Designing a minibinder against a YjgF-like protein

The surface this binder covers is made of a short helix, an exposed strand and neighboring loops, with greasy side chains set among charged ones. It belongs to a YjgF-like protein from Dikarya, and the sequence may be just one domain of that protein. Every structure and binding effect described here is computed; none has been measured.

Target sequence: MASLTYVNEDGAGQKHSDLCHYSQAVILPGNIVKCAGQGGWTNSGDLDASDTRKQIDLAFENVDKVLQATGLKGWEDVYLVRTYHVDMGASYDYLVEKLKKRIPGHRPVWTAISVPRLAFPEILIEVEVEAFKNQA

Starting binder sequence: GTVEFDPSKGAVYTDDDGDTYRFRVIKEEDGSYRVEADDPDVKSVFSYYNPKKNYVVFMLRLKKPRLHLGLVSLN

Co-folded model of the target and the binder:
Amino acid sequence: MASLTYVNEDGAGQKHSDLCHYSQAVILPGNIVKCAGQGGWTNSGDLDASDTRKQIDLAFENVDKVLQATGLKGWEDVYLVRTYHVDMGASYDYLVEKLKKRIPGHRPVWTAISVPRLAFPEILIEVEVEAFKNQA
Amino acid sequence: GTVEFDPSKGAVYTDDDGDTYRFRVIKEEDGSYRVEADDPDVKSVFSYYNPKKNYVVFMLRLKKPRLHLGLVSLN
């Protein structure tokens, strides 16, 4: 596997990459960027399981940070979303609201999946995206 | 959060709320480093030493449902 570019943003993403041996994003041929799922950690790496909405807000910010580290604008470039919910009843409606507010100009494809647990039990939501660099 | 060394308490992580958690940085015989907990409020910790940048990054999992990531530069 030669010449693929793997990217981490320099806050919490780099710490996760070091600790868990993965990258936050990979830049693929055809103007495509594929990202690892983003949890609701702060830039310093703090994650609090007491507030599902806060984790959703932070996960959305982290998607922007990772995409911007690859040279993209952010959520504007996203064409595919997968969300992984520990408690769908607590998170789904707020997730819909976040999508409407963050990307009113387009509607990416989306699958929402219930899971019994993510990598750490403190993580309540992960947001995985794929993005396409527009030539505008 | 922030990390500082306190001569009386050792290494201390301070979170965004001002709460503190003690930990230790251990030098291994092969020249690498790890972090271990030194605080009753920490449930577990794991760490990674980056030899190119000479720092150790770590995660504290607390007994309450919260995680912290930290980094100690060894330069």

On the target, the helix carries K15, H16, D18 and L19, the strand runs from G45 to D48, and a loop holds F120, P121 and E122. The 75-residue binder lays its strands across them, with its stretch from P65 to L69 running alongside the target's strand. Every replacement is made in the binder, and each design is compared with the reference, meaning the best design so far.

1. Does predicted binding rise after F46K+K52E+H68Y? Yes, it rises. The binder's H68 hydrogen bonds to target D46, whereas the tyrosine only rests against it. In the binder's sheet, K46 merely grazes target L19 and F120, which the phenylalanine covered, and loop position 52 makes no lasting contact either way. Elsewhere, binder G1 adds a backbone hydrogen bond to target D46, and binder R66 forms a salt bridge with target D48. These gains may outweigh the losses, but no single replacement can take the credit. All three are kept in the new reference.

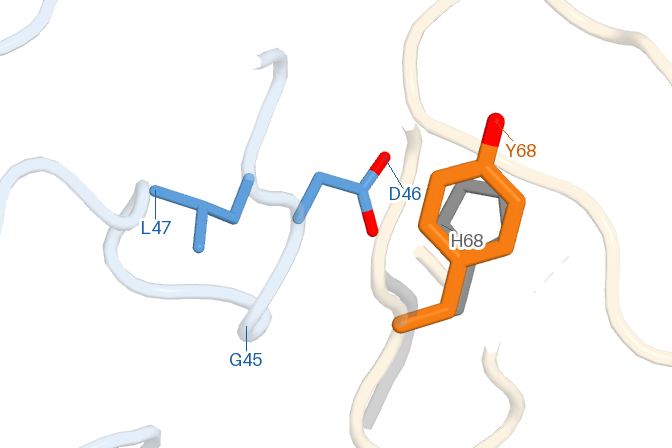
H68Y is shown near target G45, D46 and L47, with the old side chain in gray, the new one in orange and the target's residues in blue. Each close-up shows one of several predicted models, with close polar atoms joined by dashes; a bond that most other predictions lack is treated as absent in the text.

2. What is your verdict on G1E+V57I+L67K: a help, a hindrance, or neither for predicted binding? A large hindrance. The model finds no convincing way to dock this binder, so we have only the old contacts to go on. Binder G1 bonds through its backbone to target S44 and D46, V57 rests on the target helix, and L67 lies against target L47, F120 and E122. A lysine charge among those greasy neighbors is a plausible cause, though the other replacements may contribute.

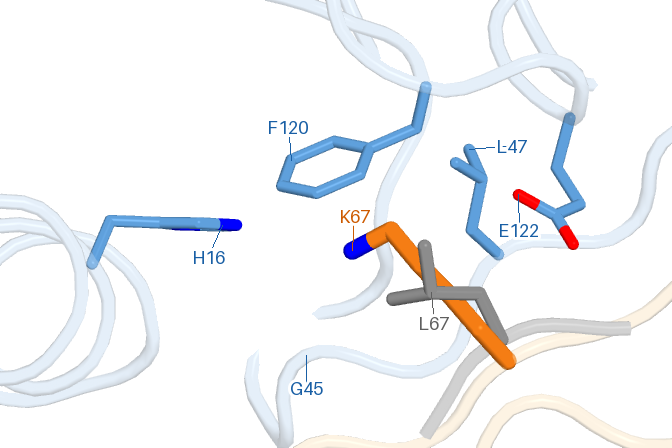
L67K is shown with target H16, G45, L47, F120 and E122.

3. Is predicted binding preserved in the R61L+P65D variant? No, it is reduced. Binder R61 leans on target P121 and forms a salt bridge with E122; leucine gives up both and touches F120 instead. At the start of the binder's pairing strand, D65 keeps the proline's backbone hydrogen bond to target A49. Binder K43 takes up a salt bridge with target E122, apparently without making good the loss, and binder D16 loses its hydrogen bonds to the target. Either replacement could be responsible.

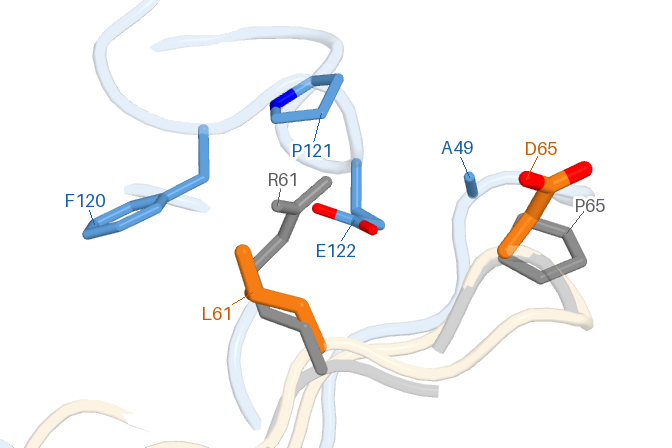
P65D and R61L are shown with target A49, F120, P121 and E122.

4. Can you tell whether predicted binding rises after V57H? No, it falls. From the binder's sheet, the valine touches target K15, D18 and L19 together. Histidine gains a hydrogen bond to D18 but lets go of the other two, and binder D16 again loses its hydrogen bonds. The likely lesson is that a compact nonpolar group fitting against the helix is worth more than a polar bond to an acid that water can also satisfy.

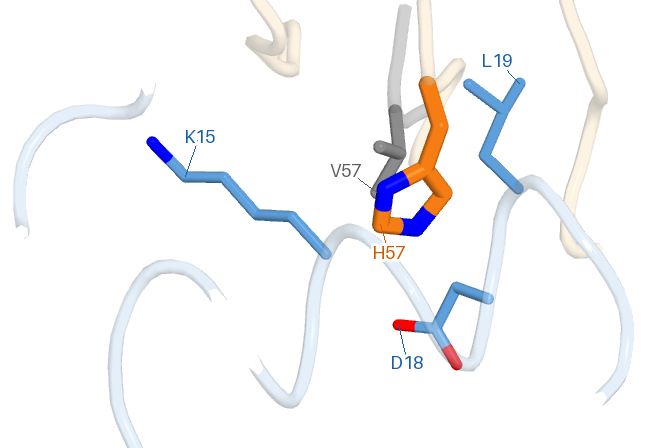
V57H is shown with target K15, D18 and L19.

5. Would you call L67D a help, a hindrance, or neither in the model? A hindrance, and a large one. The backbone hydrogen bond to target L47 survives, so the strands still pair. But the short aspartate no longer reaches target F120, and it sets a negative charge beside target E122. Lost nonpolar contact and charge repulsion probably act together. Since the earlier lysine design also fared badly, this site seems to want a greasy side chain rather than either charge.

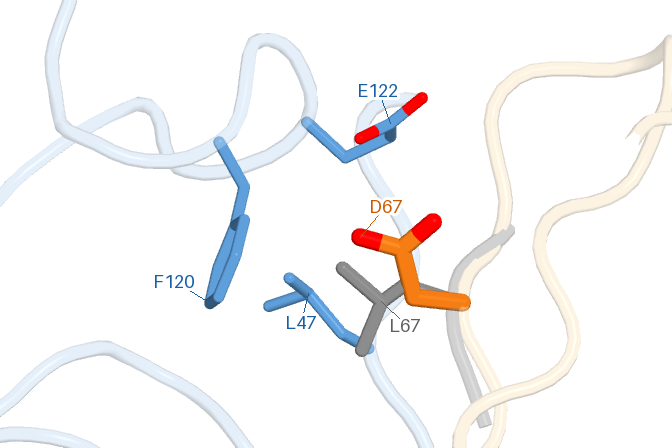
L67D is shown with target L47, F120 and E122.

6. Is predicted binding preserved in the Y55F+L67M variant? It is preserved and improved. Binder F55 stays against target D18, though without the tyrosine's hydrogen bond. M67 keeps the leucine's backbone bond and its contacts with target L47, F120 and E122. Nearby, binder R61, Y68 and L69 gain contacts with target E122, G45 and L19 respectively, while binder D16 loses its hydrogen bonds. Flexible methionine may let the strand settle more closely, although this design alone cannot separate the two replacements. Both pass into the new reference.

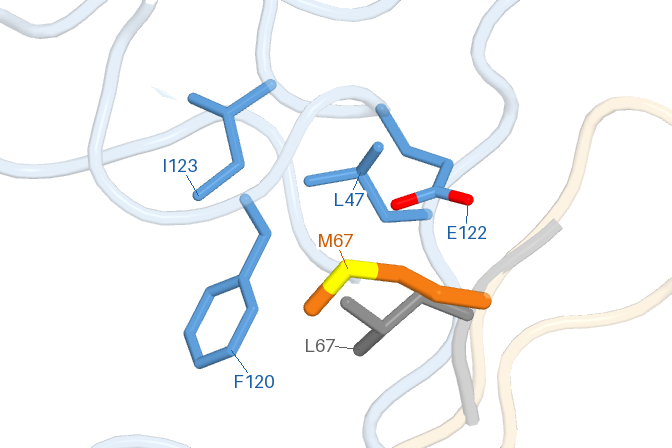
L67M is shown with target L47, F120, E122 and I123.

7. Does predicted binding rise after G1H+F55K+M59I? No, it falls steeply, and no reliable bound arrangement emerges. In the reference, binder G1 bonds to target S44 and D46, F55 rests on target D18, and M59 spans target L19 and F120. Isoleucine branches close to the backbone and may not fill that space as methionine does, while histidine adds bulk at the chain's tip. With no trustworthy structure, these remain guesses.

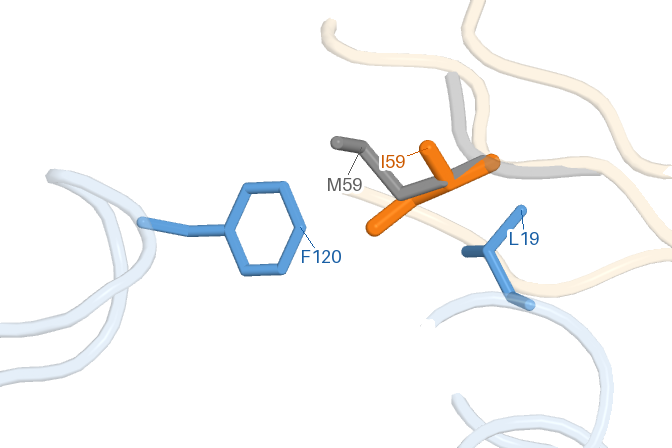
M59I is shown with target L19 and F120.

8. What would you say of F55Y: a help, a hindrance, or neither for predicted binding? Neither, really. The restored hydroxyl hydrogen bonds to target D18 again, while binder V57 and L69 lose touch with target L19. Either ring serves here, and the reference keeps phenylalanine. Because this undoes half of design 6 at no clear cost, the gain there probably came from M67.

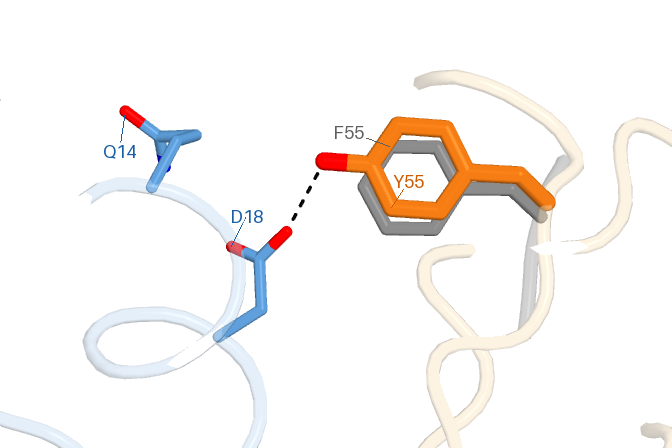
F55Y is shown with target Q14 and D18.

9. Does the R61A+G70R+L71Q variant preserve predicted binding? No, it is greatly reduced. Alanine gives up binder R61's salt bridge to target E122 and its contact with P121. Farther along the pairing strand, positions 70 and 71 previously only brushed target K15. Now R70 bonds to the backbone of target S44 and forms a salt bridge with D46, and Q71 rests on K15. However, binder G1 loses its bonds to target S44 and D46, and binder Y13 loses its bond to D46. The new arginine may displace existing partners, though the loss of R61 could matter as much.

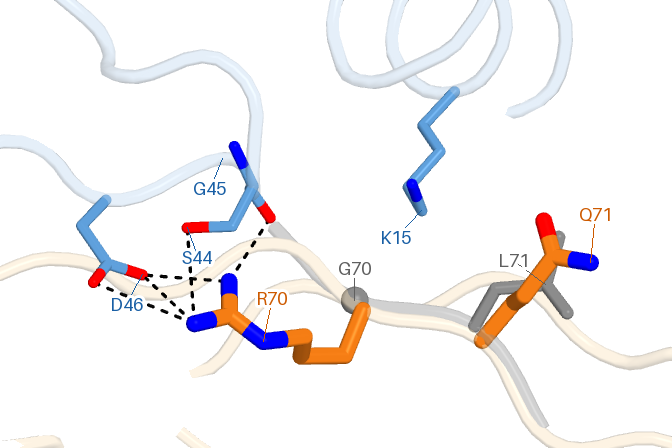
G70R and L71Q are shown with target K15, S44, G45 and D46.

10. Can you work out whether predicted binding rises after K46R+L69H? No, it drops sharply. Binder position 46 trades contact with target F120 for L19. Binder L69 sits between the target's helix and strand, touching K15, H16, L19 and G45. Histidine keeps the backbone bonds and adds a hydrogen bond to H16, but no longer packs against G45, and binder F55 leaves target D18. These modest shifts hardly explain so large a drop; a flat, polar ring may simply suit this niche poorly.

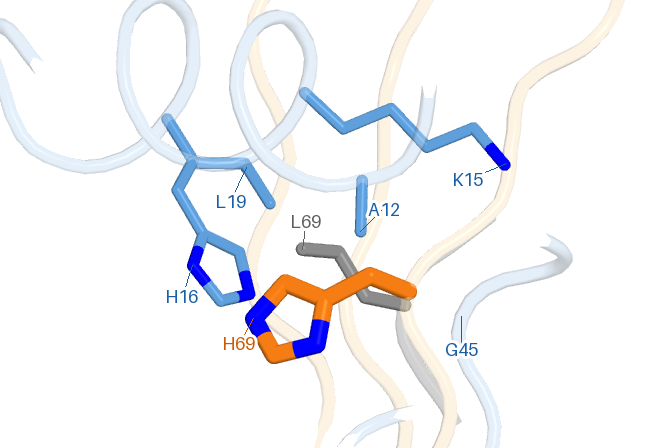
L69H is shown with target A12, K15, H16, L19 and G45.

11. Is G70Y predicted to be a help, a hindrance, or neither? A serious hindrance. The tyrosine, like the glycine, barely reaches target K15, so its ring buys almost nothing. Meanwhile binder G1 and Y13 lose the same hydrogen bonds to the target that vanished in the design with R70. Two very different large side chains accompany the same disturbance, which suggests that glycine leaves room for the binder's N-terminus to reach the target.

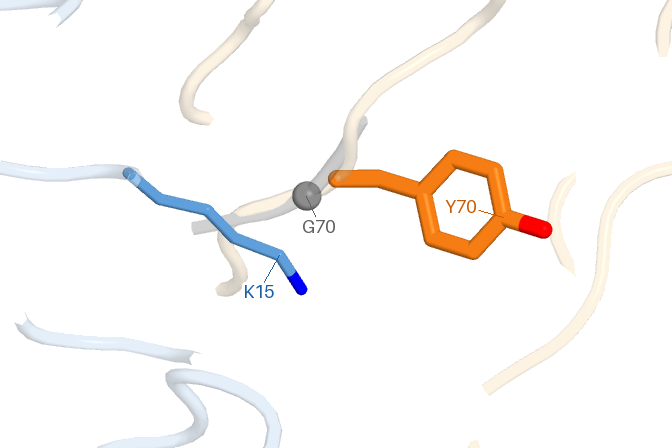
G70Y is shown with target K15.

12. Is predicted binding preserved with V57W+R66L? No, it is much reduced. Tryptophan keeps no lasting contact with the target, where valine touched K15, D18 and L19. Binder position 66 only skims the target's strand in this comparison, whether arginine or leucine. Suspicion therefore falls mainly on the tryptophan, though it is not tested alone. Like histidine, it may be too bulky to sit where valine does.

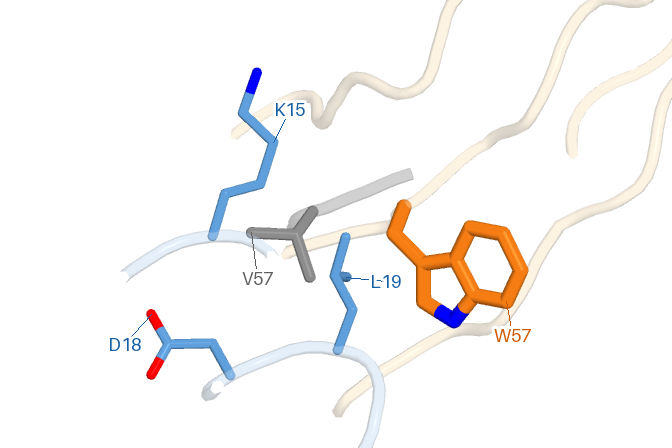
V57W is shown with target K15, D18 and L19.

13. Does predicted binding go up after G1Y+Y48L? No, it goes far down. At the binder's tip, tyrosine leans on target S44 but loses the glycine's backbone bonds to S44 and D46. In the sheet, L48 touches target D18 instead of L19. Binder Y13 and F55 also lose their contacts with target D46 and D18. Both the anchoring of the N-terminus and the cover over the helix seem to suffer, and we cannot divide the blame.

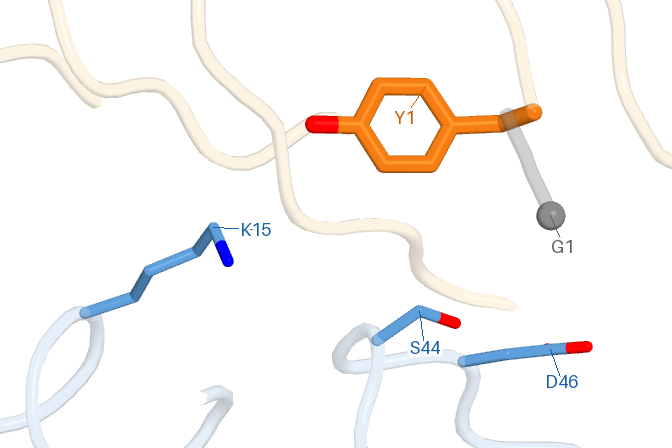
G1Y is shown with target K15, S44 and D46.

14. How would you judge T20E+R61L+Y68H: a help, a hindrance, or neither for predicted binding? A major hindrance. Binder position 20 stays clear of the target. L61 loses the salt bridge to target E122 and the contact with P121. H68 regains its hydrogen bond to target D46 but leaves G45, and neighboring L69 loses its backbone bond to target K15 and its contact with L19. Binder D16 recovers its hydrogen bonds, which does not rescue the design. Every design lacking R61 has fared worse, though always with other replacements present.

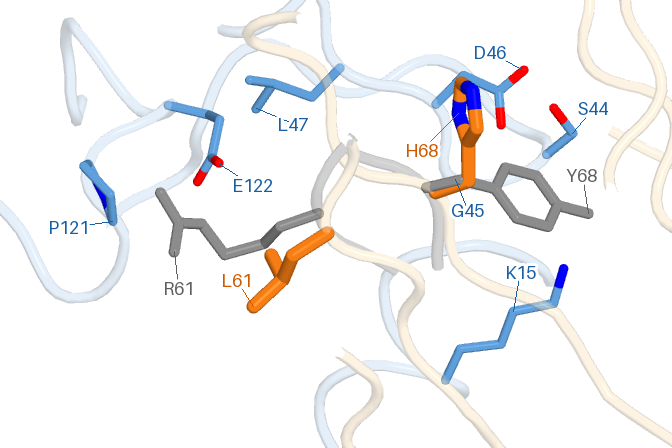
Y68H and R61L are shown with target K15, S44, G45, D46, L47, P121 and E122.

15. Is predicted binding preserved in the Y68F variant? Yes, it is essentially preserved. Phenylalanine lies against target G45 and D46 just as tyrosine does, and no other contact changes. The ring appears to do the work, with the hydroxyl dispensable. The reference keeps its tyrosine.

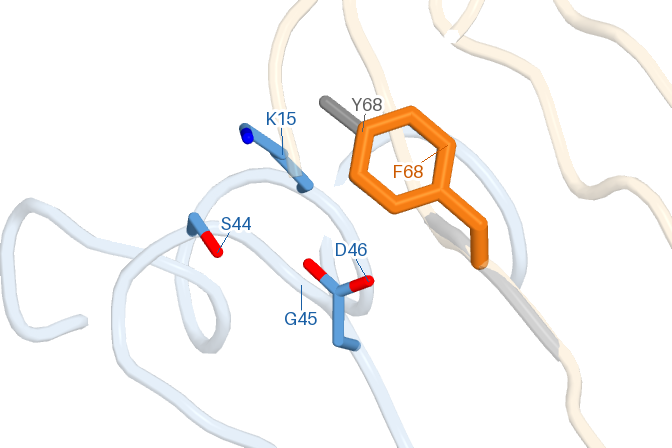
Y68F is shown with target K15, S44, G45 and D46.

16. Can you determine whether predicted binding rises after P65I+L69H? No, it falls a long way, and the model cannot place the binder with confidence. The replacements sit at opposite ends of the paired stretch, where binder P65 meets target A49 and binder L69 meets the helix and G45. Histidine at 69 has now appeared in two poor designs, which makes it a suspect without clearing the isoleucine.

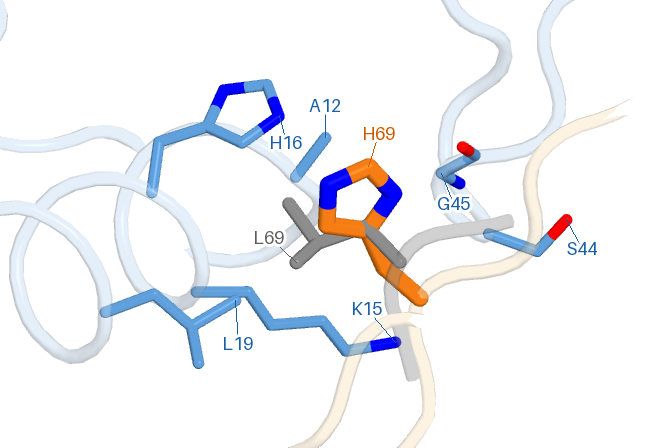
L69H is shown with target A12, K15, H16, L19, S44 and G45.

17. Is L69R a help, a hindrance, or neither for modelled binding? A large hindrance. Arginine keeps the backbone bond to target G45, still touches H16 and L19, and adds a hydrogen bond to H16. It loses both the backbone bond and the packing with target K15, along with the packing on G45, and binder Y48 comes off target L19. This single replacement suggests that the niche needs leucine's nonpolar shape. As with histidine, a bond to H16 does not compensate.

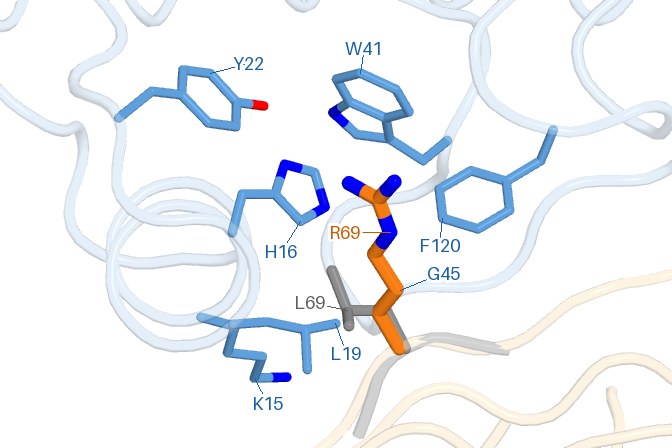
L69R is shown with target K15, H16, L19, Y22, W41, G45 and F120.

18. Does the P65G variant preserve predicted binding? It preserves and improves it. Glycine keeps the backbone hydrogen bond to target A49 and gives up the proline's packing there. Binder D16 regains hydrogen bonds to target T42 and S44, but binder Y68 and L69 lose contact with target G45 and L19, and binder D15 comes near the like charge of target D46. The contacts do not clearly explain the gain. Having no side chain may let this end of the strand relax in a way that the aspartate and isoleucine tried here would not. This design becomes the reference.

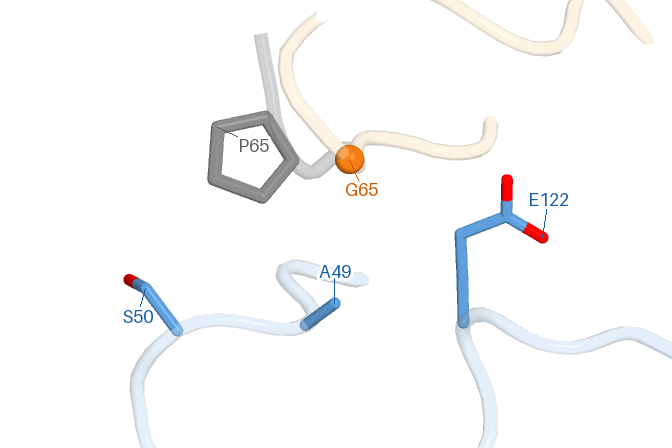
P65G is shown with target A49, S50 and E122.

The best design overall is design 18, which carries F46K+K52E+Y55F+P65G+L67M+H68Y. It is predicted to bind far better than the starting binder, and its interface is modelled with confidence.

Final binder sequence: GTVEFDPSKGAVYTDDDGDTYRFRVIKEEDGSYRVEADDPDVKSVKSYYNPEKNFVVFMLRLKKGRMYLGLVSLN

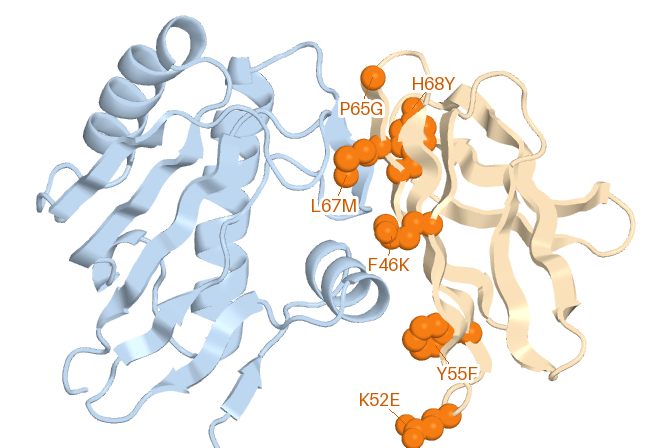
The whole final complex is shown with the target in pale blue, the binder in pale orange and the side chains that differ from the start as orange spheres.

What, then, does this target want from a binder? The predictions favor a strand that pairs with the backbone of target A49, L47 and G45 through binder positions 65, 67 and 69. They favor glycine at 65, methionine at 67 against target L47, F120, E122 and I123, tyrosine or phenylalanine at 68 over target D46, and leucine at 69 against the helix. From the binder's sheet, they favor a small valine at 57 and either of those two rings at 55, beside target D18. With less certainty, since these were only replaced in combination, they favor keeping binder Y48 and M59 on target L19, R61 paired with target E122, and G1 at the tip.

The predictions argue against a charge at binder position 67, polar side chains at 69, and bulk at 57 or in place of G70. On this surface, a new hydrogen bond or salt bridge is not expected to pay when it costs a close nonpolar fit or displaces bonds already made.